Q: What surface of the target does this minibinder cover?

A: The target is a DNA-binding transcriptional regulator of the PadR family. The binder covers one face of a helix, with small and hydrophobic residues between charged ends, plus a neighboring loop and positively charged strand. All structures here are computed, and changes in binding reflect a prediction model's assessment of each interface, not measurements.

Q: The target sequence is: MDDLTEMLKGTLEGCVLEVISSEETYGYAITRRLNELGFADVVEGTVYTILLRLEKNGLVQVTKRPSEKGPPRKFYALNDAGREELAAFWAKWEYITARIDKLREGGR

The 88-residue starting binder is: MSLAEFKRIFRKEFDKFLDTVDDVEDEDFPQNFSDYLKKKRGQAFINFPDDNDLADFFNALYKEAREEARRSGGGGRGRARSRSRARQ

Each mutant is compared with the reference, the best design so far. What happens with binder mutations glutamate 27 to aspartate and asparagine 32 to leucine?

A: Glu27, in a loop, lies against target Tyr28 and forms a salt bridge with target Arg73. Asn32, in helix 2, grazes target Pro71. Predicted affinity falls, and no reliable bound arrangement emerges. Aspartate may be too short to keep Glu27's contacts, but either mutation could be responsible.

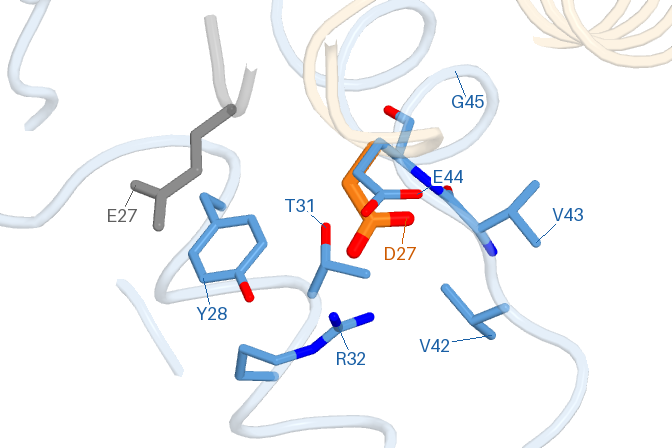
Glutamate 27 to aspartate is overlaid on the reference pose, with the old side chain gray, the new one orange, and target residues including Tyr28 and Glu44 blue. Only one of the repeated predictions is pictured each time, with dashes for its possible hydrogen bonds; some don't hold up in repeat predictions, and the text doesn't count them.

Q: What about glutamate 27 to proline with serine 34 to isoleucine?

A: Glu27 meets target Tyr28 and Arg73, while Ser34 in helix 2 just brushes target Leu52. This mutant is less likely to bind, by the model, and its placement is uncertain. Proline removes a charge and constrains the loop, a plausible cause that this pair cannot isolate.

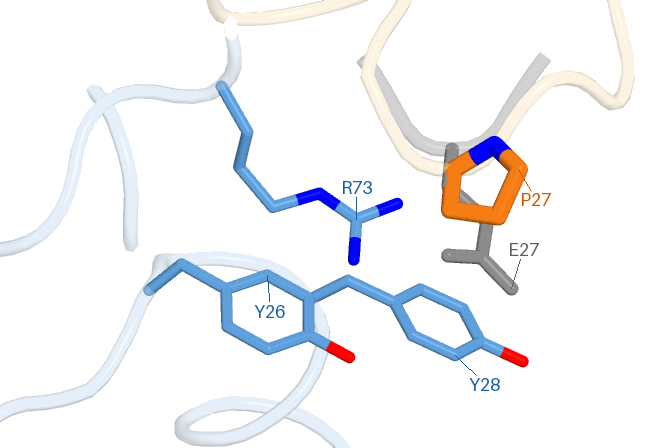
Glutamate 27 to proline is shown with target Tyr26, Tyr28 and Arg73.

Q: And aspartate 51 to proline with phenylalanine 58 to glutamine?

A: Asp51 in helix 3 pairs with target Arg53, and Phe58 in helix 4 covers target Gly45. Predicted affinity falls, leaving no dependable complex to inspect. Proline could cost both a salt bridge and helix stability, while polar glutamine may cover glycine poorly.

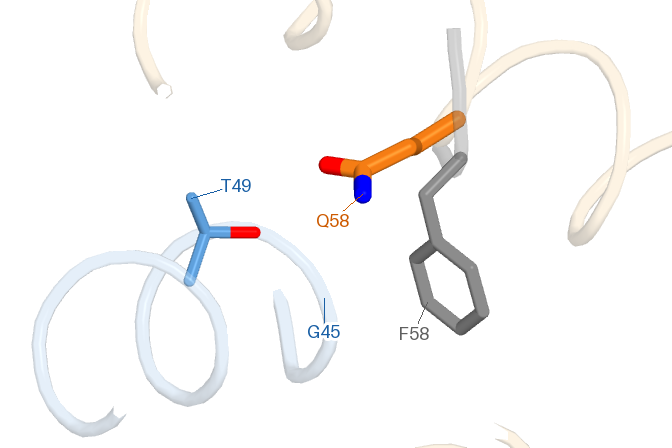
Phenylalanine 58 to glutamine is overlaid on the reference pose beside target Gly45 and Thr49.

Q: What does asparagine 47 to tryptophan do alone?

A: Asn47 in helix 3 only skims target Lys56. The mutation lowers predicted affinity, and the model cannot place the binder with confidence. So marginal a contact explains little, though tryptophan may be too bulky here.

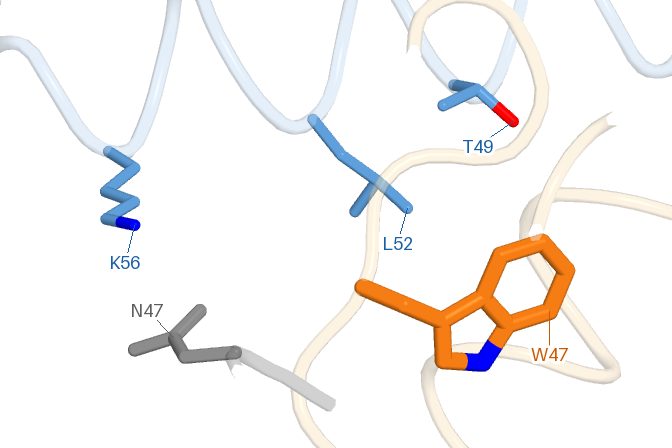
Asparagine 47 to tryptophan is overlaid on the reference pose near target Thr49, Leu52 and Lys56.

Q: How about glutamate 27 to tryptophan with asparagine 59 to histidine?

A: Glu27 bridges to target Arg73. Asn59 in helix 4 rests on target Gly45 and hydrogen-bonds to the backbone and side chain of target Thr46. Binding becomes less likely, by the model, with no trustworthy pose. Tryptophan cannot form the salt bridge, and histidine may not match asparagine's bonding geometry.

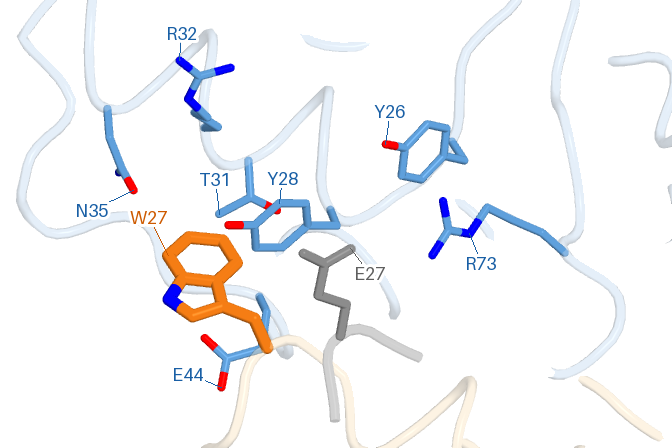
Glutamate 27 to tryptophan appears with target residues including Tyr28, Glu44 and Arg73.

Q: And aspartate 28 to threonine?

A: Asp28, in the loop, also forms a salt bridge with target Arg73. Predicted affinity falls, and the new contacts are unresolved. This single mutation suggests that the negative charge matters even with Glu27 still present.

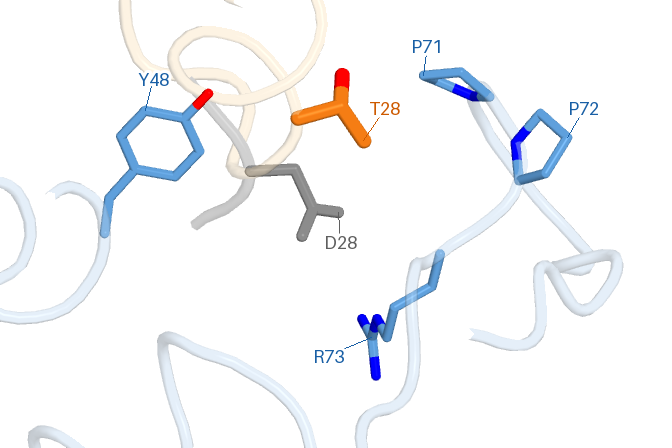
Aspartate 28 to threonine is shown with target Tyr48, Pro71, Pro72 and Arg73.

Q: What comes of glutamate 27 to phenylalanine with aspartate 56 to leucine?

A: Glu27 pairs with target Arg73, and Asp56 in helix 4 with target Lys9. The model rates this mutant less likely to bind and finds no convincing placement. Replacing acids with hydrophobic side chains probably sacrifices attraction at one or both sites.

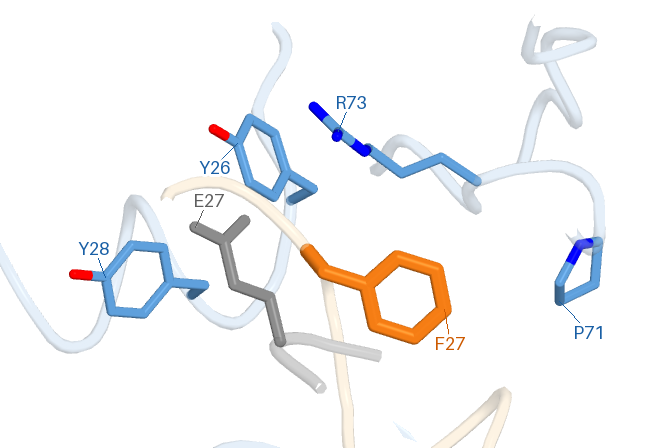
Glutamate 27 to phenylalanine appears beside target Tyr26, Tyr28, Pro71 and Arg73.

Q: And glutamate 27 to leucine with arginine 66 to histidine?

A: Glu27 contacts target Tyr28 and Arg73, while Arg66 in helix 4 bridges to target Glu44. Predicted affinity falls, and the bound geometry is unclear. Leucine is uncharged and histidine is short and mostly neutral, so lost charge pairing is again a reasonable guess.

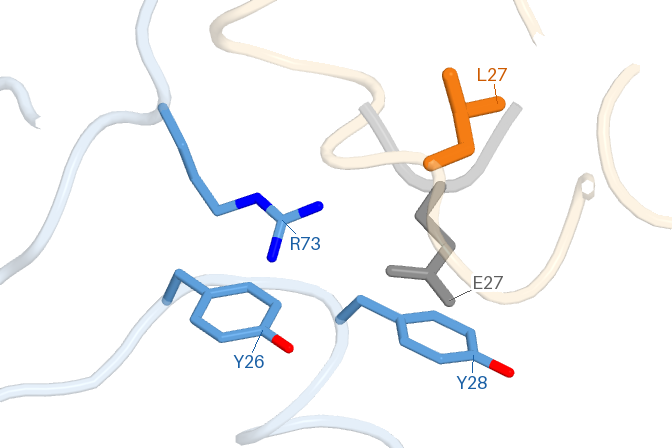
Glutamate 27 to leucine is drawn with target Tyr26, Tyr28 and Arg73.

Q: What about aspartate 51 to asparagine with phenylalanine 58 to leucine?

A: Asp51 lies against target Arg53 in a salt bridge, and Phe58 sits over target Gly45. The mutant is less likely to bind, by the model, and lacks a reliable pose. Asparagine keeps the shape but loses the charge, and leucine offers less surface; either might matter.

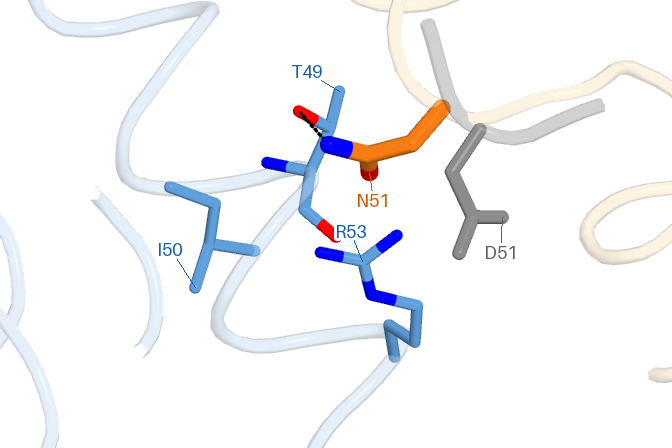
Aspartate 51 to asparagine is shown with target Thr49, Ile50 and Arg53.

Q: And phenylalanine 58 to leucine by itself?

A: Only the ring over target Gly45 is replaced. Predicted affinity stays about level, so the reference stands. Leu58 still covers Gly45, while binder Gln31 gains contact with target Arg73 and binder Asp51 with target Thr49. Leucine seems sufficient, which points to the loss of Asp51 as the previous mutant's problem.

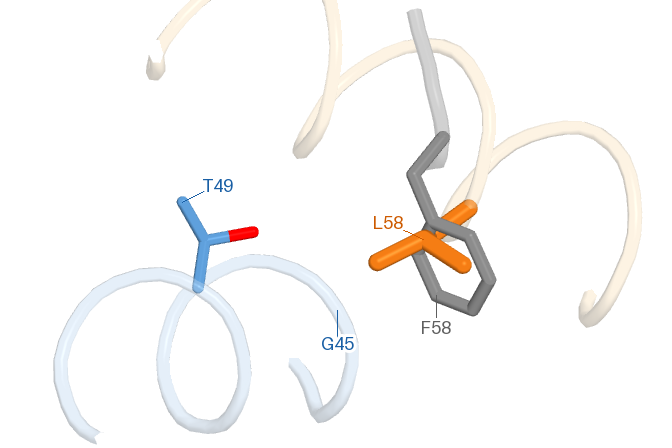
Phenylalanine 58 to leucine appears beside target Gly45 and Thr49.

Q: What does aspartate 28 to tyrosine do?

A: Asp28 pairs with target Arg73. Predicted affinity falls, with no credible complex. A small neutral replacement and a large one both fare worse, so the missing charge is the likeliest shared cause.

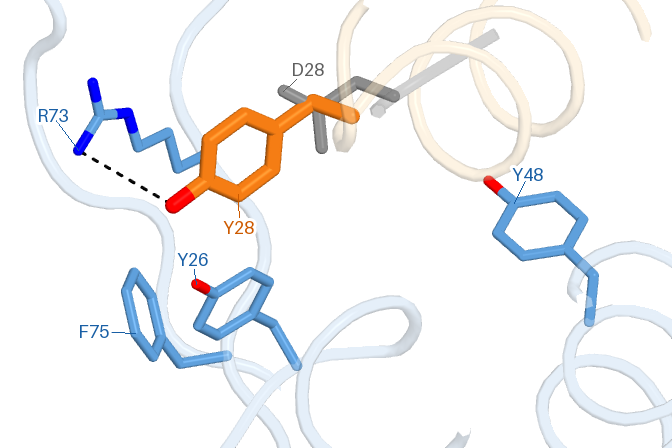
Aspartate 28 to tyrosine is drawn with target Tyr26, Tyr48, Arg73 and Phe75.

Q: How about alanine 55 to leucine with phenylalanine 58 to valine?

A: Both lie in helix 4, Ala55 against target Thr49 and Phe58 against target Gly45. By the model, binding is less likely and the placement doubtful. Leucine may crowd Thr49, or valine, which suits helices poorly, may fall short of Gly45.

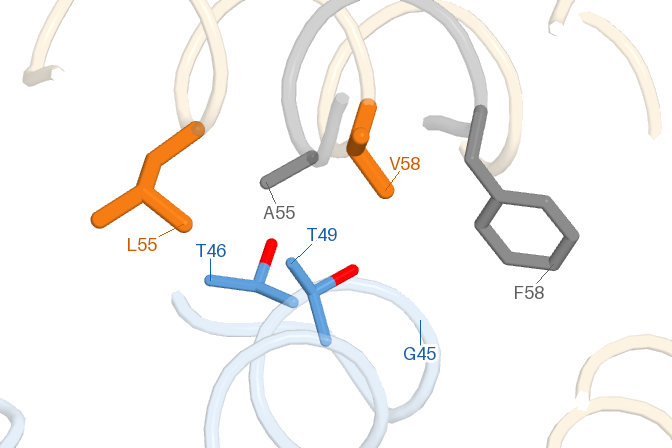
Alanine 55 to leucine and phenylalanine 58 to valine appear with target Gly45, Thr46 and Thr49.

Q: And glutamine 31 to aspartate?

A: Gln31 in helix 2 hydrogen-bonds to the backbone of target Pro72 and Lys74, and leans on that lysine. Predicted affinity is essentially unchanged, and the mutation is not kept. Asp31 still touches Lys74 but loses the hydrogen bonds. Attraction to the positive strand may compensate.

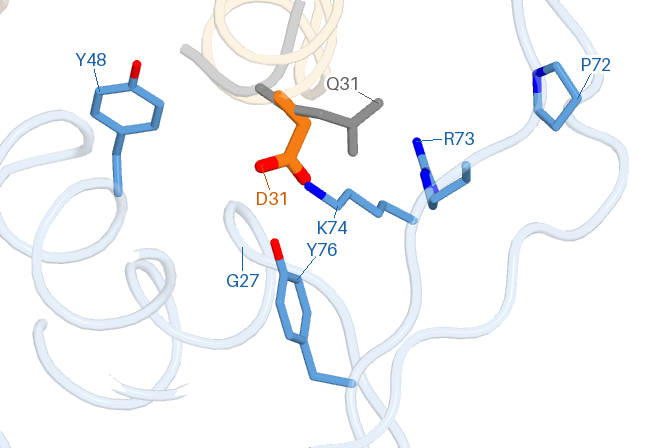
Glutamine 31 to aspartate is shown with target residues including Pro72, Arg73 and Lys74.

Q: What if glutamine 31 to aspartate comes with serine 34 to isoleucine?

A: Gln31 holds the target backbone, and Ser34 scarcely reaches target Leu52. The mutant is about as likely to bind, by the model, so the start remains the reference. Asp31 touches target Tyr48 and Lys74, hydrogen-bonding to the tyrosine. Ile34 settles against target Leu52, and binder Tyr62 meets target Glu44. These added contacts do not explain the flat result.

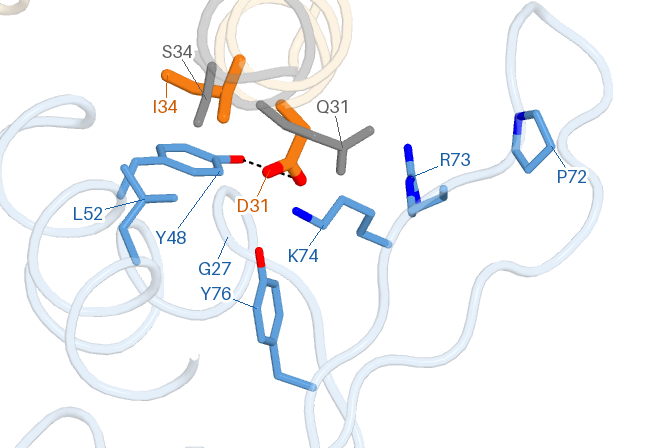
Glutamine 31 to aspartate and serine 34 to isoleucine appear with target residues including Tyr48, Leu52 and Lys74.

Q: What about proline 30 to histidine with proline 49 to phenylalanine?

A: Pro30 in helix 2 rests on target Tyr48, while Pro49 in helix 3 has no consistent target contact. Predicted affinity rises sharply, and this becomes the reference. His30 spans target Glu44, Gly45 and Tyr48, and Phe49 reaches target Thr49. Binder Asp50 forms salt bridges with target Arg53 and Lys56 as binder Asp51 releases Arg53. Binder Gln31 gains contact with target Arg73, and binder Asn59 loses its bond to the backbone of target Thr46. Larger side chains probably fill the interface, and removing prolines may help the helices, but neither mutation can be credited alone.

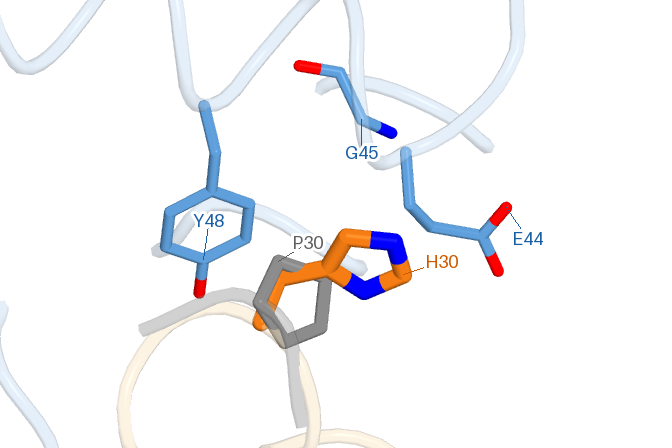
Proline 30 to histidine is shown with target Glu44, Gly45 and Tyr48.

Q: What does serine 34 to isoleucine do on this reference?

A: Ser34 still only grazes target Leu52. The mutant is more likely to bind, by the model, and becomes the reference. Ile34 presses against target Tyr48 and Leu52, and binder Phe49 now reaches Leu52 too. Binder Asp28 lies against target Arg73, and binder Asn59 regains its backbone bond. Isoleucine may complete a hydrophobic cluster with Phe49, which could explain why it brings no gain in the mutants that retain Pro49.

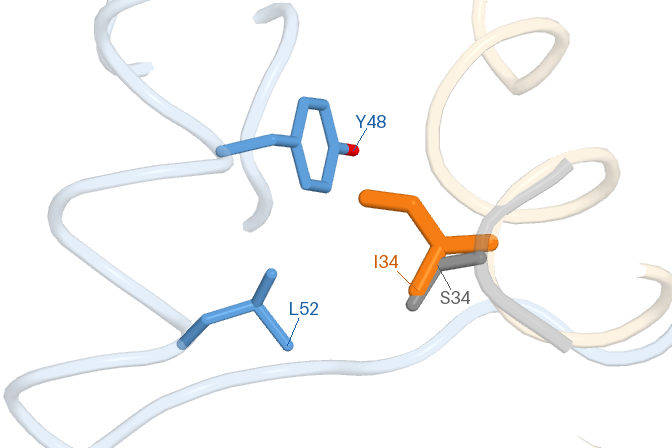
Serine 34 to isoleucine appears beside target Tyr48 and Leu52.

Q: And histidine 30 to leucine with aspartate 50 to serine?

A: His30 now contacts target Glu44 and Tyr48, and Asp50 in helix 3 bridges to target Arg53 and Lys56. Predicted affinity holds roughly steady, and neither mutation is carried forward. Leu30 keeps the same partners, Ser50 merely skims target Leu52, Arg53 and Lys56, and binder Asn59 adds a hydrogen bond to the backbone of target Gly45. Unless the effects offset each other, neither the histidine ring nor these salt bridges seem essential.

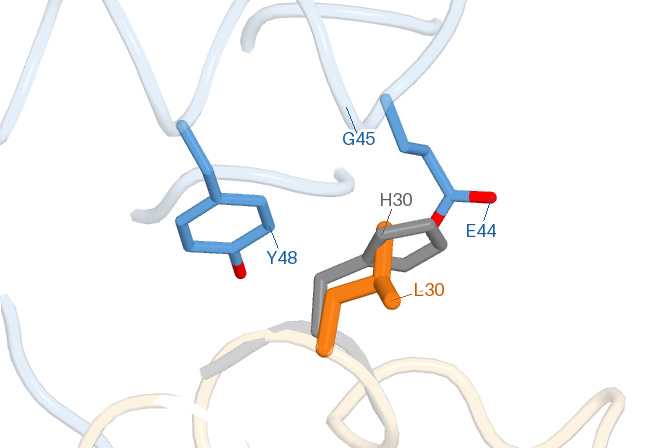
Histidine 30 to leucine is drawn with target Glu44, Gly45 and Tyr48.

Q: How about glutamine 31 to asparagine with aspartate 50 to valine?

A: Gln31 touches target Tyr48, Arg73 and Lys74 and bonds to the target backbone at Pro72 and Lys74. Asp50 pairs with target Arg53 and Lys56. Predicted affinity rises greatly, making this the reference. Asn31 keeps the backbone bonds and the Tyr48 contact, while Val50 nestles against target Leu52, Arg53 and Lys56. Binder Asp35 trades its salt bridge with target Lys74 for contact with target Pro71. In the binder loop, Glu27 loses a hydrogen bond to target Tyr26, and Asp28 packs less closely with target Arg73. Valine may extend the hydrophobic cluster, and asparagine may hold the backbone with less flexibility, though their contributions cannot be separated.

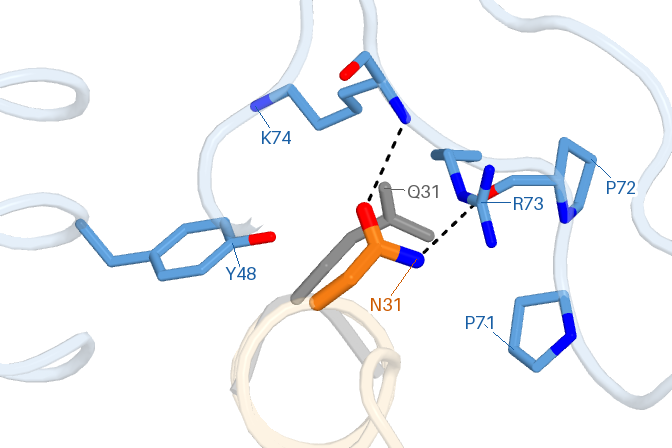
Glutamine 31 to asparagine appears with target residues including Tyr48, Pro72 and Lys74.

Q: Which design is best overall?

A: That last reference, which carries His30, Asn31, Ile34, Phe49 and Val50. Its predicted affinity is far above the start's, and its interface is confidently modelled. Its sequence is: MSLAEFKRIFRKEFDKFLDTVDDVEDEDFHNNFIDYLKKKRGQAFINFFVDNDLADFFNALYKEAREEARRSGGGGRGRARSRSRARQ

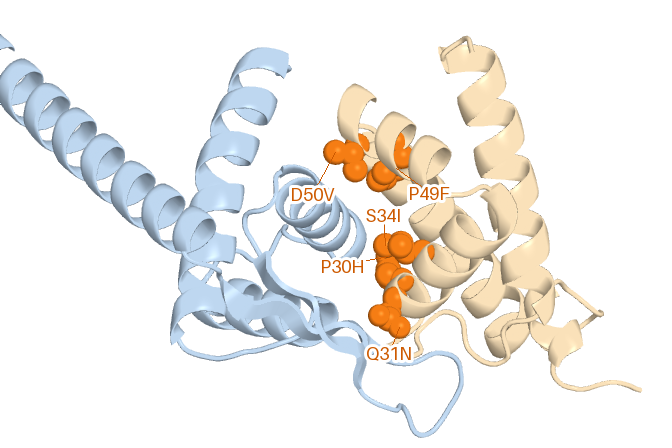
The whole final complex shows the target in pale blue, the binder in pale orange, and side chains that differ from the start as orange spheres.

Q: What does this target want from a binder?

A: The predictions favor hydrophobic coverage of target Tyr48, Thr49 and Leu52, supplied by binder Ile34, Phe49 and Val50, with histidine or leucine at position 30. Most of these arrive in pairs, so their individual shares are uncertain. Nearby, binder Asn31 offers a short amide to the target backbone.

They also favor an acidic binder loop facing target Arg73. The evidence is clearest for Asp28; every mutant lacking Glu27 fares worse too, but each carries a second mutation. In binder helix 4, the favored design keeps small Ala55 against target Thr49, Asn59 bonded to target Thr46, and Phe58 over target Gly45, where leucine also appears adequate.

The predictions discourage neutralizing the loop acids or placing tryptophan at binder position 47. More tentatively, they discourage bulk at 55 and removing the charges at 51, 56 and 66. Not every salt bridge needs keeping, however: at binder position 50, the favored design has nonpolar packing instead.